A tryptophan lay among the β-strands that made up most of this site on CyaY, an iron-sulfur cluster assembly protein from Gammaproteobacteria. The binder was a 116-residue nanobody. Its structures and binding effects were all computed, and no design was made or tested. Both chains are numbered sequentially, without an antibody numbering scheme.

Target sequence: MNEAEFLAEAEATLLALEDAIDECEGALDFESSSGILTIDCEDTDTQVIVSRQLAMQQIWVAAKSGGFHCQWDDGQWRCTTTGESLHELLNRVLTEQSDGPITL

Starting nanobody: EVQLVESGGGLVQAGGSLRLSCAASGSTVSEDQVGWYRQAPGKQRVVVASISSGGEIAYSNSVKGRFTISRDNAKNTVYLQMNSLKPEDTAVYYCWLFNSSARSYWGQGTQVTVSS

Here is the predicted structure of the unmutated complex.
């Protein structure tokens, strides 16, 4: 994946996540700035940070349980340490940081 | 209360060097995810360098090979060594961290100006 392709896929992914978070009003809120998506977990007053890391061509996730790095793998973002898709990872960490299940 | 205080910015000629410092209180930088961001006039804030909680380091392509992020756990301080500075590196530089309580924090920023 070249730099332009990475930026396009990562930006599309972050925008799609923002749209999904809007559907979770009351449980989640967000703030977005230049490739950094800050997700506020309202129930616990904690955050999950999703950021693009151009130099690594990865999407990084900072959550209470740890830091995770997702790489583009055959049409999706996949966590390099857990094997989860980005959506599986986010649903898990957001659910862990909320009073109920979160599905994006 | 977590606080981040940046220092070390200033005016420097192209080709020169600066070392930025970010002194943290209320959190332990050795356990945190930390980074440096910058914002040029009229531009969005973008990542420059970061260290994950597992110790993995990343740089933006524009600074790779010229900048070095590090941390000193005894001083609870994060550094950005900036070498071979260019006018396009002119920006306000912000320290950032994400701590074990799953909260993120920003410093106040320190101005770096690189003259040609």
């Amino acid at each position: 994946m070249n730099e332009a392709e990475f930026l396009a896929e990562a930006e599309a992914t972050l925008l799609a996540l923002e749209d999904a978070i809007d559907e979770c009003e009351g449980a989640l809120d967000f703030e977005s700035s230049s490739g950094i998506l800050t997700i506020d977990c309202e129930d616990t007053d904690t955050q999950v940070i999703v950021s693009r890391q151009l130099a690594m061509q990865q999407i990084w996730v900072a959550a209470k349980s740890g830091g995770f790095h997702c790489q583009w793998d055959d049409g999706q973002w996949r966590c390099t340490t857990t094997g989860e898709s980005l959506h599986e990872l986010l649903n898990r960490v957001l659910t862990e940081q909320s009073d109920g299940p979160i599905t994006l | 209360e977590v606080q981040l205080v940046e220092s070390g910015g200033g005016l420097v000629q192209a080709g020169g060097s600066l070392r930025l410092s970010c002194a943290a209180s209320g959190s332990t930088v050795s356990e945190d995810q930390v980074g440096w961001y910058r914002q040029a006039p009229g531009k969005q804030r973008v990542v420059v360098a970061s260290i994950s909680s597992g110790g993995e380091i990343a740089y933006s392509n524009s600074v790779k090979g010229r900048f070095t992020i590090s941390r000193d756990n005894a001083k609870n301080t994060v550094y950005l060594q900036m070498n071979s500075l260019k006018p396009e590196d002119t920006a306000v530089y912000y320290c950032w961290l994400f701590n074990s309580s799953a909260r993120s924090y920003w410093g106040q920023g320190t101005q770096v100006t690189v003259s040609s």

In the starting model, the nanobody's third binding loop, CDR3, lay along target Asp45 to Ile49, while its framework rested on target Ser34 and Ile36. The tryptophan, Trp60, faced CDR2. Each variant was built from and compared with the template, the best design up to that point.

The first variant carried p.Gln33Tyr in CDR1, where glutamine only grazed target Ala62, Ala63, Gly66 and Gly67. It was predicted to boost binding greatly and became the template. Tyrosine packed against target Trp60 and Ala62 and hydrogen-bonded to Ser51 and Gln53. A rigid ring with a polar tip probably suited this partly hydrophobic, partly polar patch.

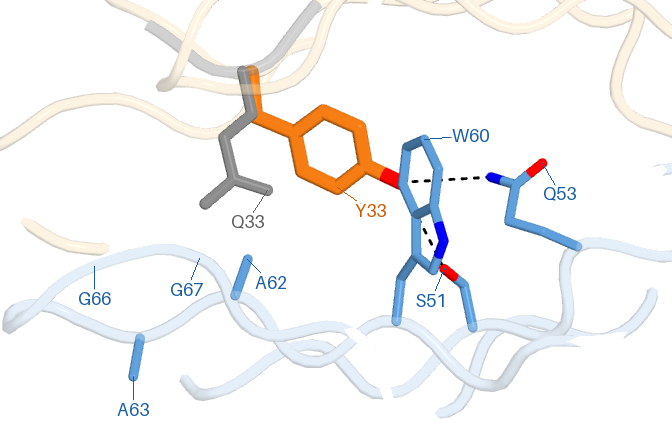
Replacement p.Gln33Tyr near target Ser51, Gln53, Trp60 and Ala62, with the old side chain gray, the new one orange and target residues blue. Dashes in these pictures mark polar contacts in a single prediction; only those that persist from model to model count as bonds in the text.

Next came p.Ser52Gly, p.Glu56Gln and p.Phe98Leu. In CDR2, Ser52 had touched target Trp60 and Glu56 had touched His69; in CDR3, Phe98 had covered target Gln47, Ile49, Ala62 and Ala63. Together they were predicted to diminish binding severely. No reliable binding orientation emerged. Losing the broad phenyl ring was a plausible cause, though it was not isolated.

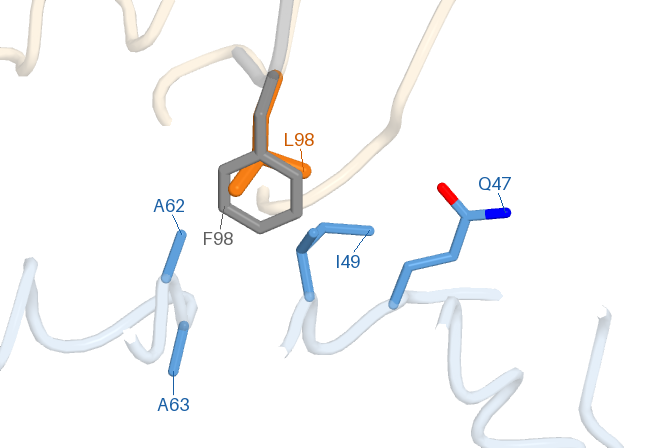
Replacement p.Phe98Leu beside target Gln47, Ile49, Ala62 and Ala63.

Another variant paired p.Tyr33Phe, removing the hydroxyl that bonded to target Ser51 and Gln53, with p.Tyr59Thr, at a CDR2 residue that brushed target Ala55. The pair was predicted to diminish binding. Phe33 packed against target Ala62 without either hydrogen bond, Thr59 made no lasting contact, and binder Arg45 and Arg103 lost contacts too. The hydroxyl probably mattered, although position 59 may have contributed.

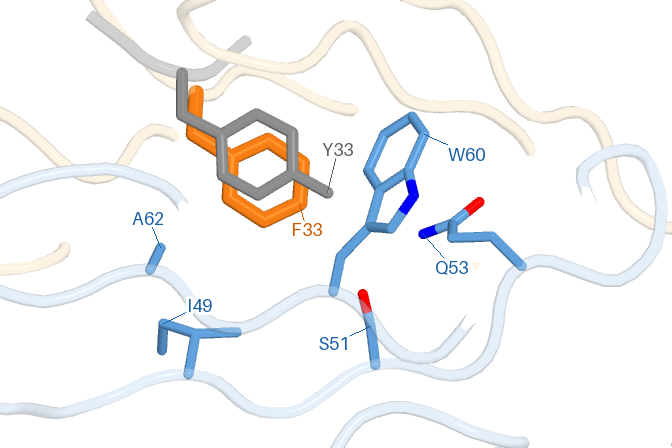
Replacement p.Tyr33Phe with target Ser51, Gln53, Trp60 and Ala62.

Replacements p.Phe98Asp and p.Arg103His altered the ring lying over target Ile49 and the arginine that formed a salt bridge with target Asp45. The prediction was for greatly diminished binding, and the complex could not be modelled with confidence. Aspartate would bring charge to a largely nonpolar patch, while the shorter, mostly neutral histidine would be a poor partner for a carboxylate.

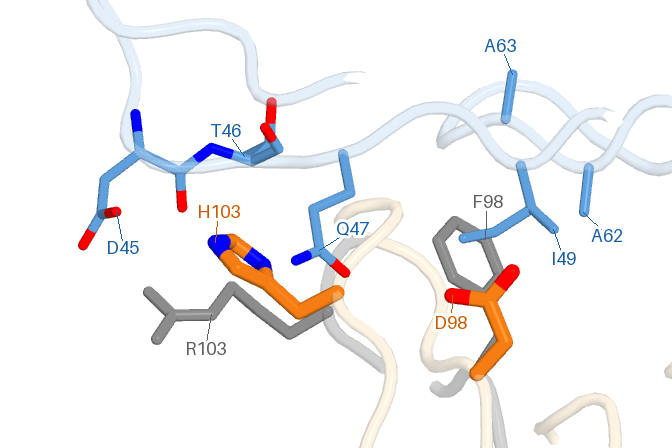
Replacements p.Phe98Asp and p.Arg103His laid onto the template's pose, near target Asp45, Gln47 and Ile49.

The combination of p.Tyr33Arg, p.Ser53Thr and p.Glu56Thr changed the tyrosine against target Trp60, a serine skimming target Gly66 and Gly67, and the glutamate on target His69. Predicted binding was sharply diminished, and the nanobody's placement was uncertain. Flexible, charged arginine may have been unable to reproduce the ring's fit, but the three effects could not be separated.

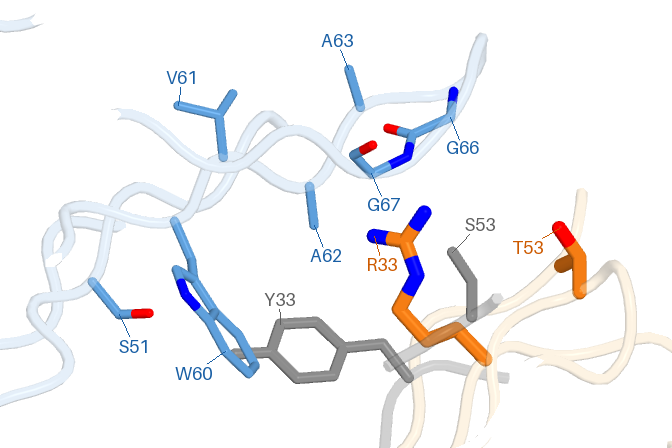
Replacements p.Tyr33Arg and p.Ser53Thr near target Ser51, Trp60, Gly66 and Gly67.

In p.Ala102Val, two methyl groups were added to a CDR3 residue that sat against target Thr46 and Lys64 and shared a backbone hydrogen bond with Gln47. This was predicted to diminish binding strongly. Valine kept all those contacts, and only the packing of binder Arg103 on target Asp45 disappeared. The contacts hardly explained so large an effect; branching may have strained a closely fitted backbone.

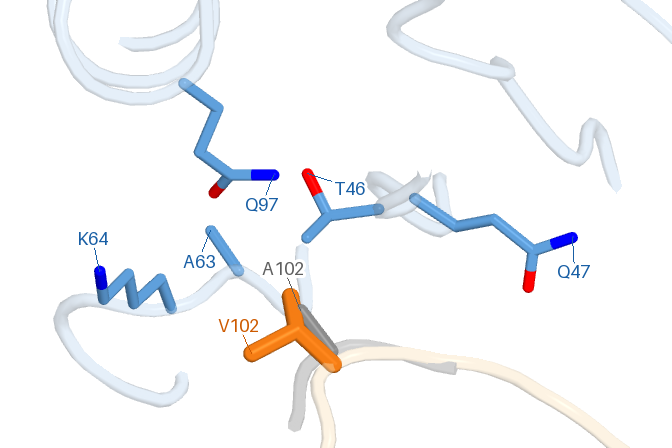
Replacement p.Ala102Val among target Thr46, Gln47 and Lys64.

The neighboring replacement, p.Ser101Arg, involved a serine at the very edge of target Thr46. It was predicted to diminish binding. Arginine made equally marginal contact, and binder Tyr33 lost its hydrogen bond to target Ser51. Why that distant bond changed was unclear.

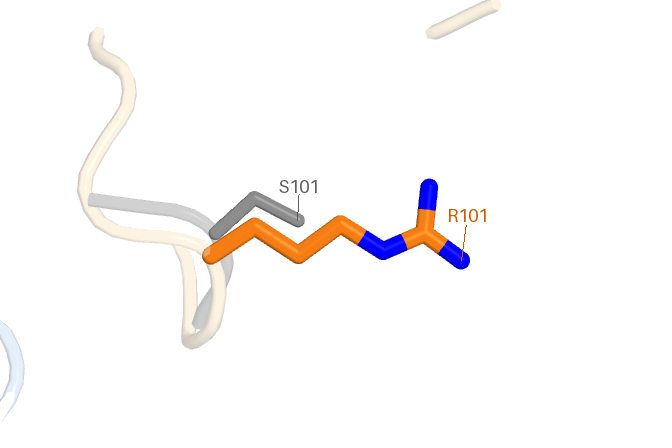
Replacement p.Ser101Arg, with no target residue close enough to be drawn.

Three consecutive residues changed in p.Ala102His, p.Arg103Asn and p.Ser104Thr. Ala102 and Ser104 had hydrogen-bonded to target Gln47, and Arg103 had paired with target Asp45. The set was predicted to diminish binding greatly and gave no dependable model of the complex. Added bulk on either side of a lost positive charge probably disturbed the fit along this strand.

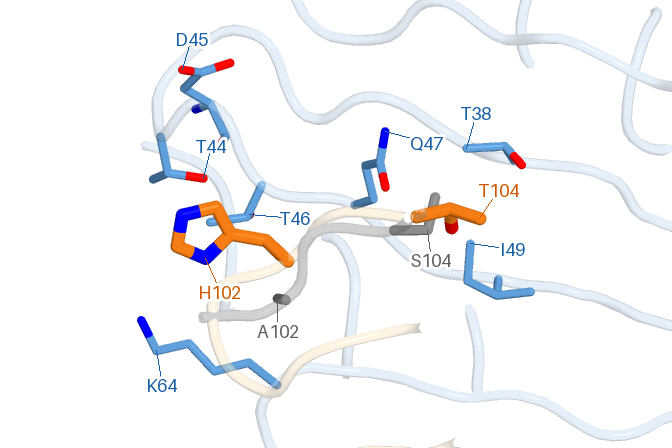
Replacements p.Ala102His and p.Ser104Thr laid onto the template's pose, near target Thr46, Gln47 and Lys64.

In CDR2, p.Glu56Asn, p.Ala58Thr and p.Tyr59Trp replaced residues that met target His69, Trp60 and, faintly, Ala55, respectively. Diminished binding was predicted. Thr58 reached target Met56 as well as Trp60, but Asn56 scarcely touched His69 and Trp59 remained peripheral. Weaker packing at position 56 may have outweighed the added contact.

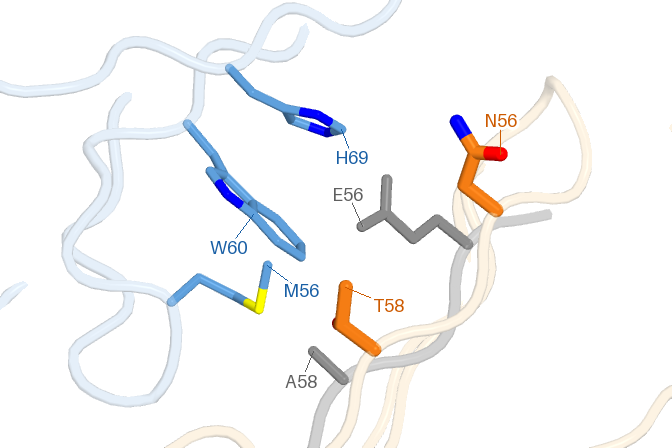
Replacements p.Ala58Thr and p.Glu56Asn with target Met56, Trp60 and His69.

The same loop then received p.Ser53Gly and p.Glu56Tyr, at the serine near target Gly66 and Gly67 and the glutamate against His69. This variant was predicted to boost binding and became the template. Tyr56 packed against both target Trp60 and His69, while Gly53 made no stable contact. Binder Ser50 gained a hydrogen bond to target Gln53, and binder Ser52 one to His69, although binder Arg103 packed less against target Asp45. Aromatic packing probably helped, but glycine may also have let the loop settle.

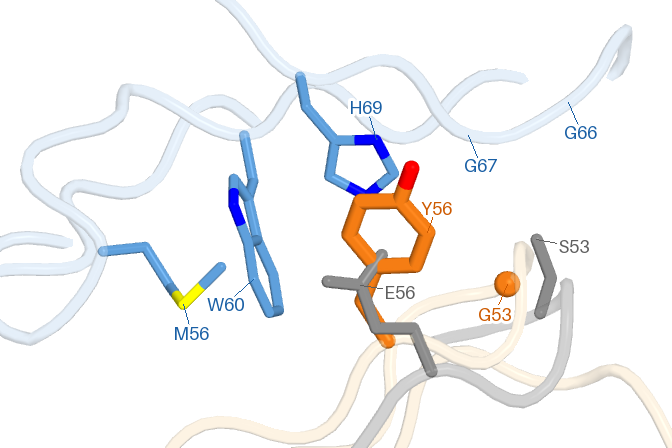
Replacements p.Glu56Tyr and p.Ser53Gly near target Trp60, Gly66, Gly67 and His69.

Replacements p.Tyr33Leu, p.Ser52Asn and p.Phe98Asn spanned all three loops. The old residues had engaged target Ser51, Gln53 and Trp60; Trp60 and His69; and the patch around Ile49, respectively. Binding was predicted to be greatly diminished, and the nanobody adopted a different orientation. Leu33 touched target Ser51 and Trp60, Asn52 moved to target Ile36, Ser51 and Arg52, and Asn98 bonded to target His69. Removing two rings had probably unseated the original arrangement.

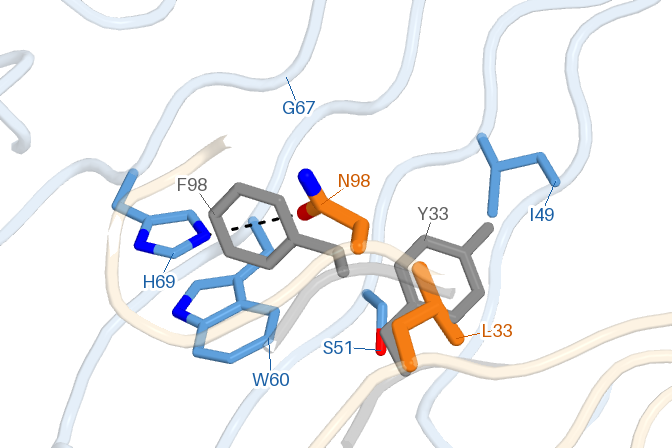
Replacements p.Tyr33Leu and p.Phe98Asn, with the old binder laid onto the new pose, near target Ile49, Ser51, Trp60 and His69.

On its own, p.Ser52Tyr replaced the serine that touched target Trp60 and hydrogen-bonded to His69. It was predicted to diminish binding severely. With no trustworthy placement, there were no new contacts to explain the result. Tyrosine may have fitted poorly in the loop as it then stood.

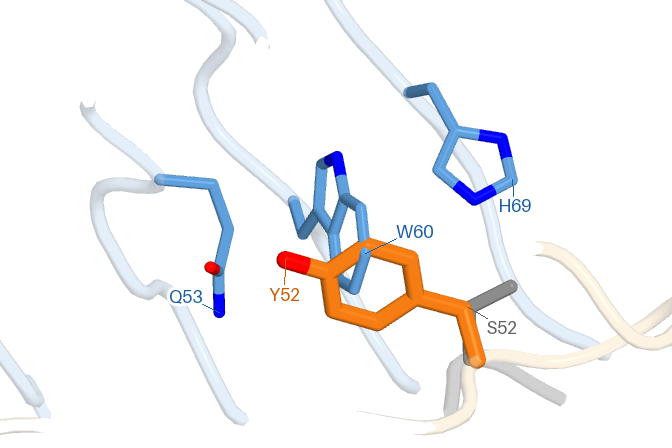
Replacement p.Ser52Tyr laid onto the template's pose, beside target Gln53, Trp60 and His69.

With p.Ser104Asn, an amide took the place of a serine bonded to target Gln47 through both backbone and side chain. Here the prediction was for much diminished binding. Asparagine kept both bonds, yet binder Tyr33 lost its bonds to target Ser51 and Gln53, and binder Ser50 its bond to Gln53. The larger side chain may have nudged the whole nanobody.

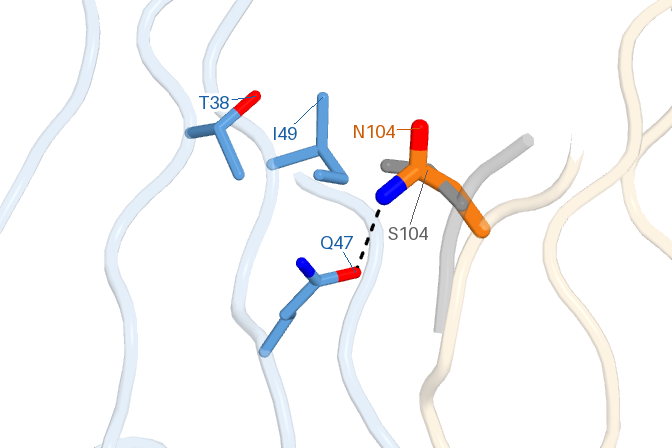
Replacement p.Ser104Asn with target Thr38, Gln47 and Ile49.

A further variant combined p.Ser52Phe, p.Gly53Asn and p.Gly54Asp. Ser52 had contacted target Trp60 and His69, whereas neither glycine had a lasting contact. The trio was predicted to boost binding and was adopted as the template. Phe52 spread across target Trp60, Gly67, Phe68 and His69, Asn53 touched Gly67, and Asp54 hydrogen-bonded to His69. Binder Tyr56 also reached target Met56, although binder Tyr33 left target Ala62 and binder Ser50 lost its bond to target Gln53. Phenylalanine may have fitted where tyrosine had not because it lacked the hydroxyl, or because its new neighbors reshaped the loop.

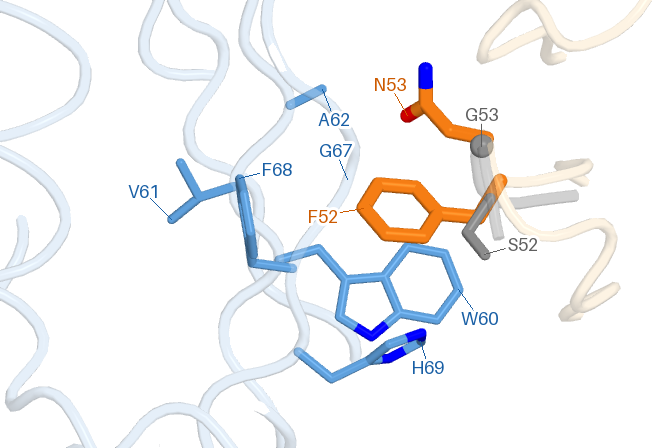
Replacements p.Ser52Phe and p.Gly53Asn against target Trp60, Gly67, Phe68 and His69.

In CDR3, p.Phe98Ile, p.Ser101Asp and p.Ala102Leu changed the ring over target Ile49, a serine fringing target Thr46 and Lys64, and the alanine bonded to target Gln47. They were predicted to diminish binding greatly. The nanobody shifted: Ile98 touched target Ile49 and Trp60, Asp101 had no steady partner, and Leu102 lay on target Ala62 to Lys64 without the backbone bond. Hydrophobicity alone apparently could not substitute for shape.

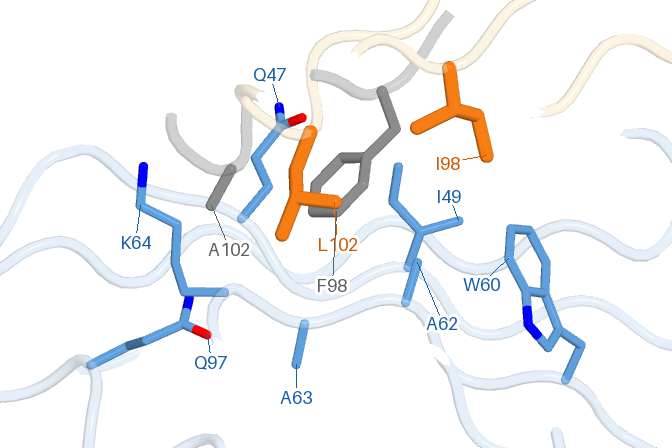
Replacements p.Ala102Leu and p.Phe98Ile near target Gln47, Ile49, Trp60 and Lys64.

Replacements p.Tyr33Gln, p.Asp54Glu and p.Ala102Tyr affected the tyrosine bonded to target Ser51 and Gln53, the aspartate bonded to target His69, and the alanine against target Thr46 and Lys64. Binding was predicted to be heavily diminished. In a displaced orientation, Gln33 bonded to the backbone of target Ala63, Glu54 lost its contact, and Tyr102 kept alanine's contacts. Reversing the earlier gain at position 33 probably accounted for part of the decline.

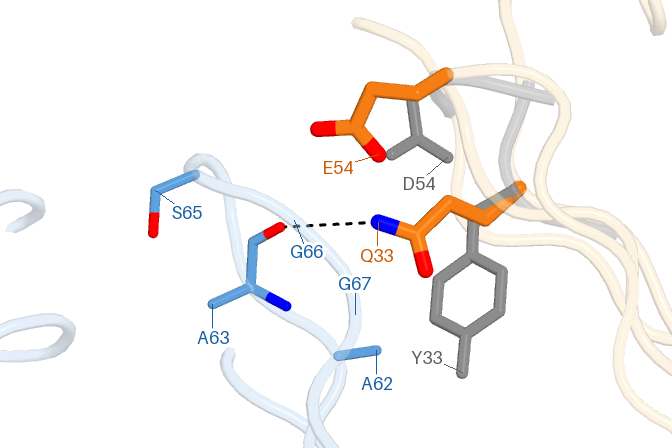
Replacements p.Tyr33Gln and p.Asp54Glu, with the old binder laid onto the new pose, near target Ala62, Ala63 and Gly67.

The best design carried p.Gln33Tyr, p.Ser52Phe, p.Ser53Asn, p.Gly54Asp and p.Glu56Tyr. Its interface was modelled with confidence, and it was predicted to bind far better than the starting nanobody.

Final nanobody: EVQLVESGGGLVQAGGSLRLSCAASGSTVSEDYVGWYRQAPGKQRVVVASIFNDGYIAYSNSVKGRFTISRDNAKNTVYLQMNSLKPEDTAVYYCWLFNSSARSYWGQGTQVTVSS

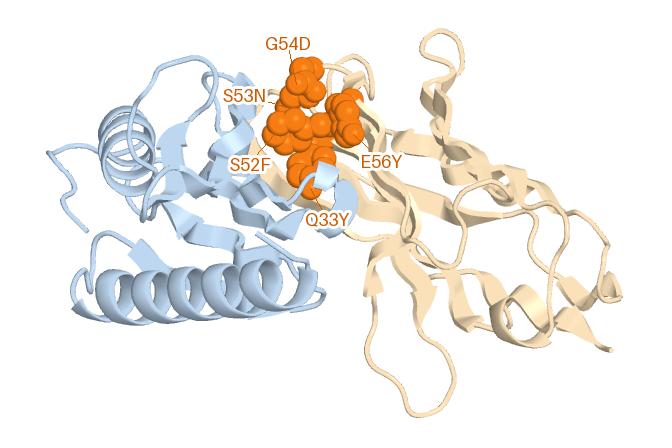
The final complex, with the target pale blue, the binder pale orange and side chains that differ from the start as orange spheres.

The predictions favored aromatic side chains around target Trp60. Binder Tyr33, the only gain shown in isolation, supplied a ring for packing and a hydroxyl for target Ser51 and Gln53. Binder Phe52 and Tyr56 bridged target Trp60 and His69, with short, polar Asp54 bonding to the histidine. Binder Phe98 and Trp96 covered target Ile49, while framework Tyr37, Arg45 and Trp106 met the patch at target Ser34 and Ile36.

Along target Asp45 to Gln47, the predictions favored small residues at binder positions 102 and 104, hydrogen-bonded to Gln47, with arginine between them for the salt bridge. They argued against enlarging Ala102 or Ser104, placing arginine at 101, or introducing tyrosine alone at 52. Every variant that gave up Tyr33, Phe98 or Arg103 was also predicted to bind worse, though each carried other replacements as well.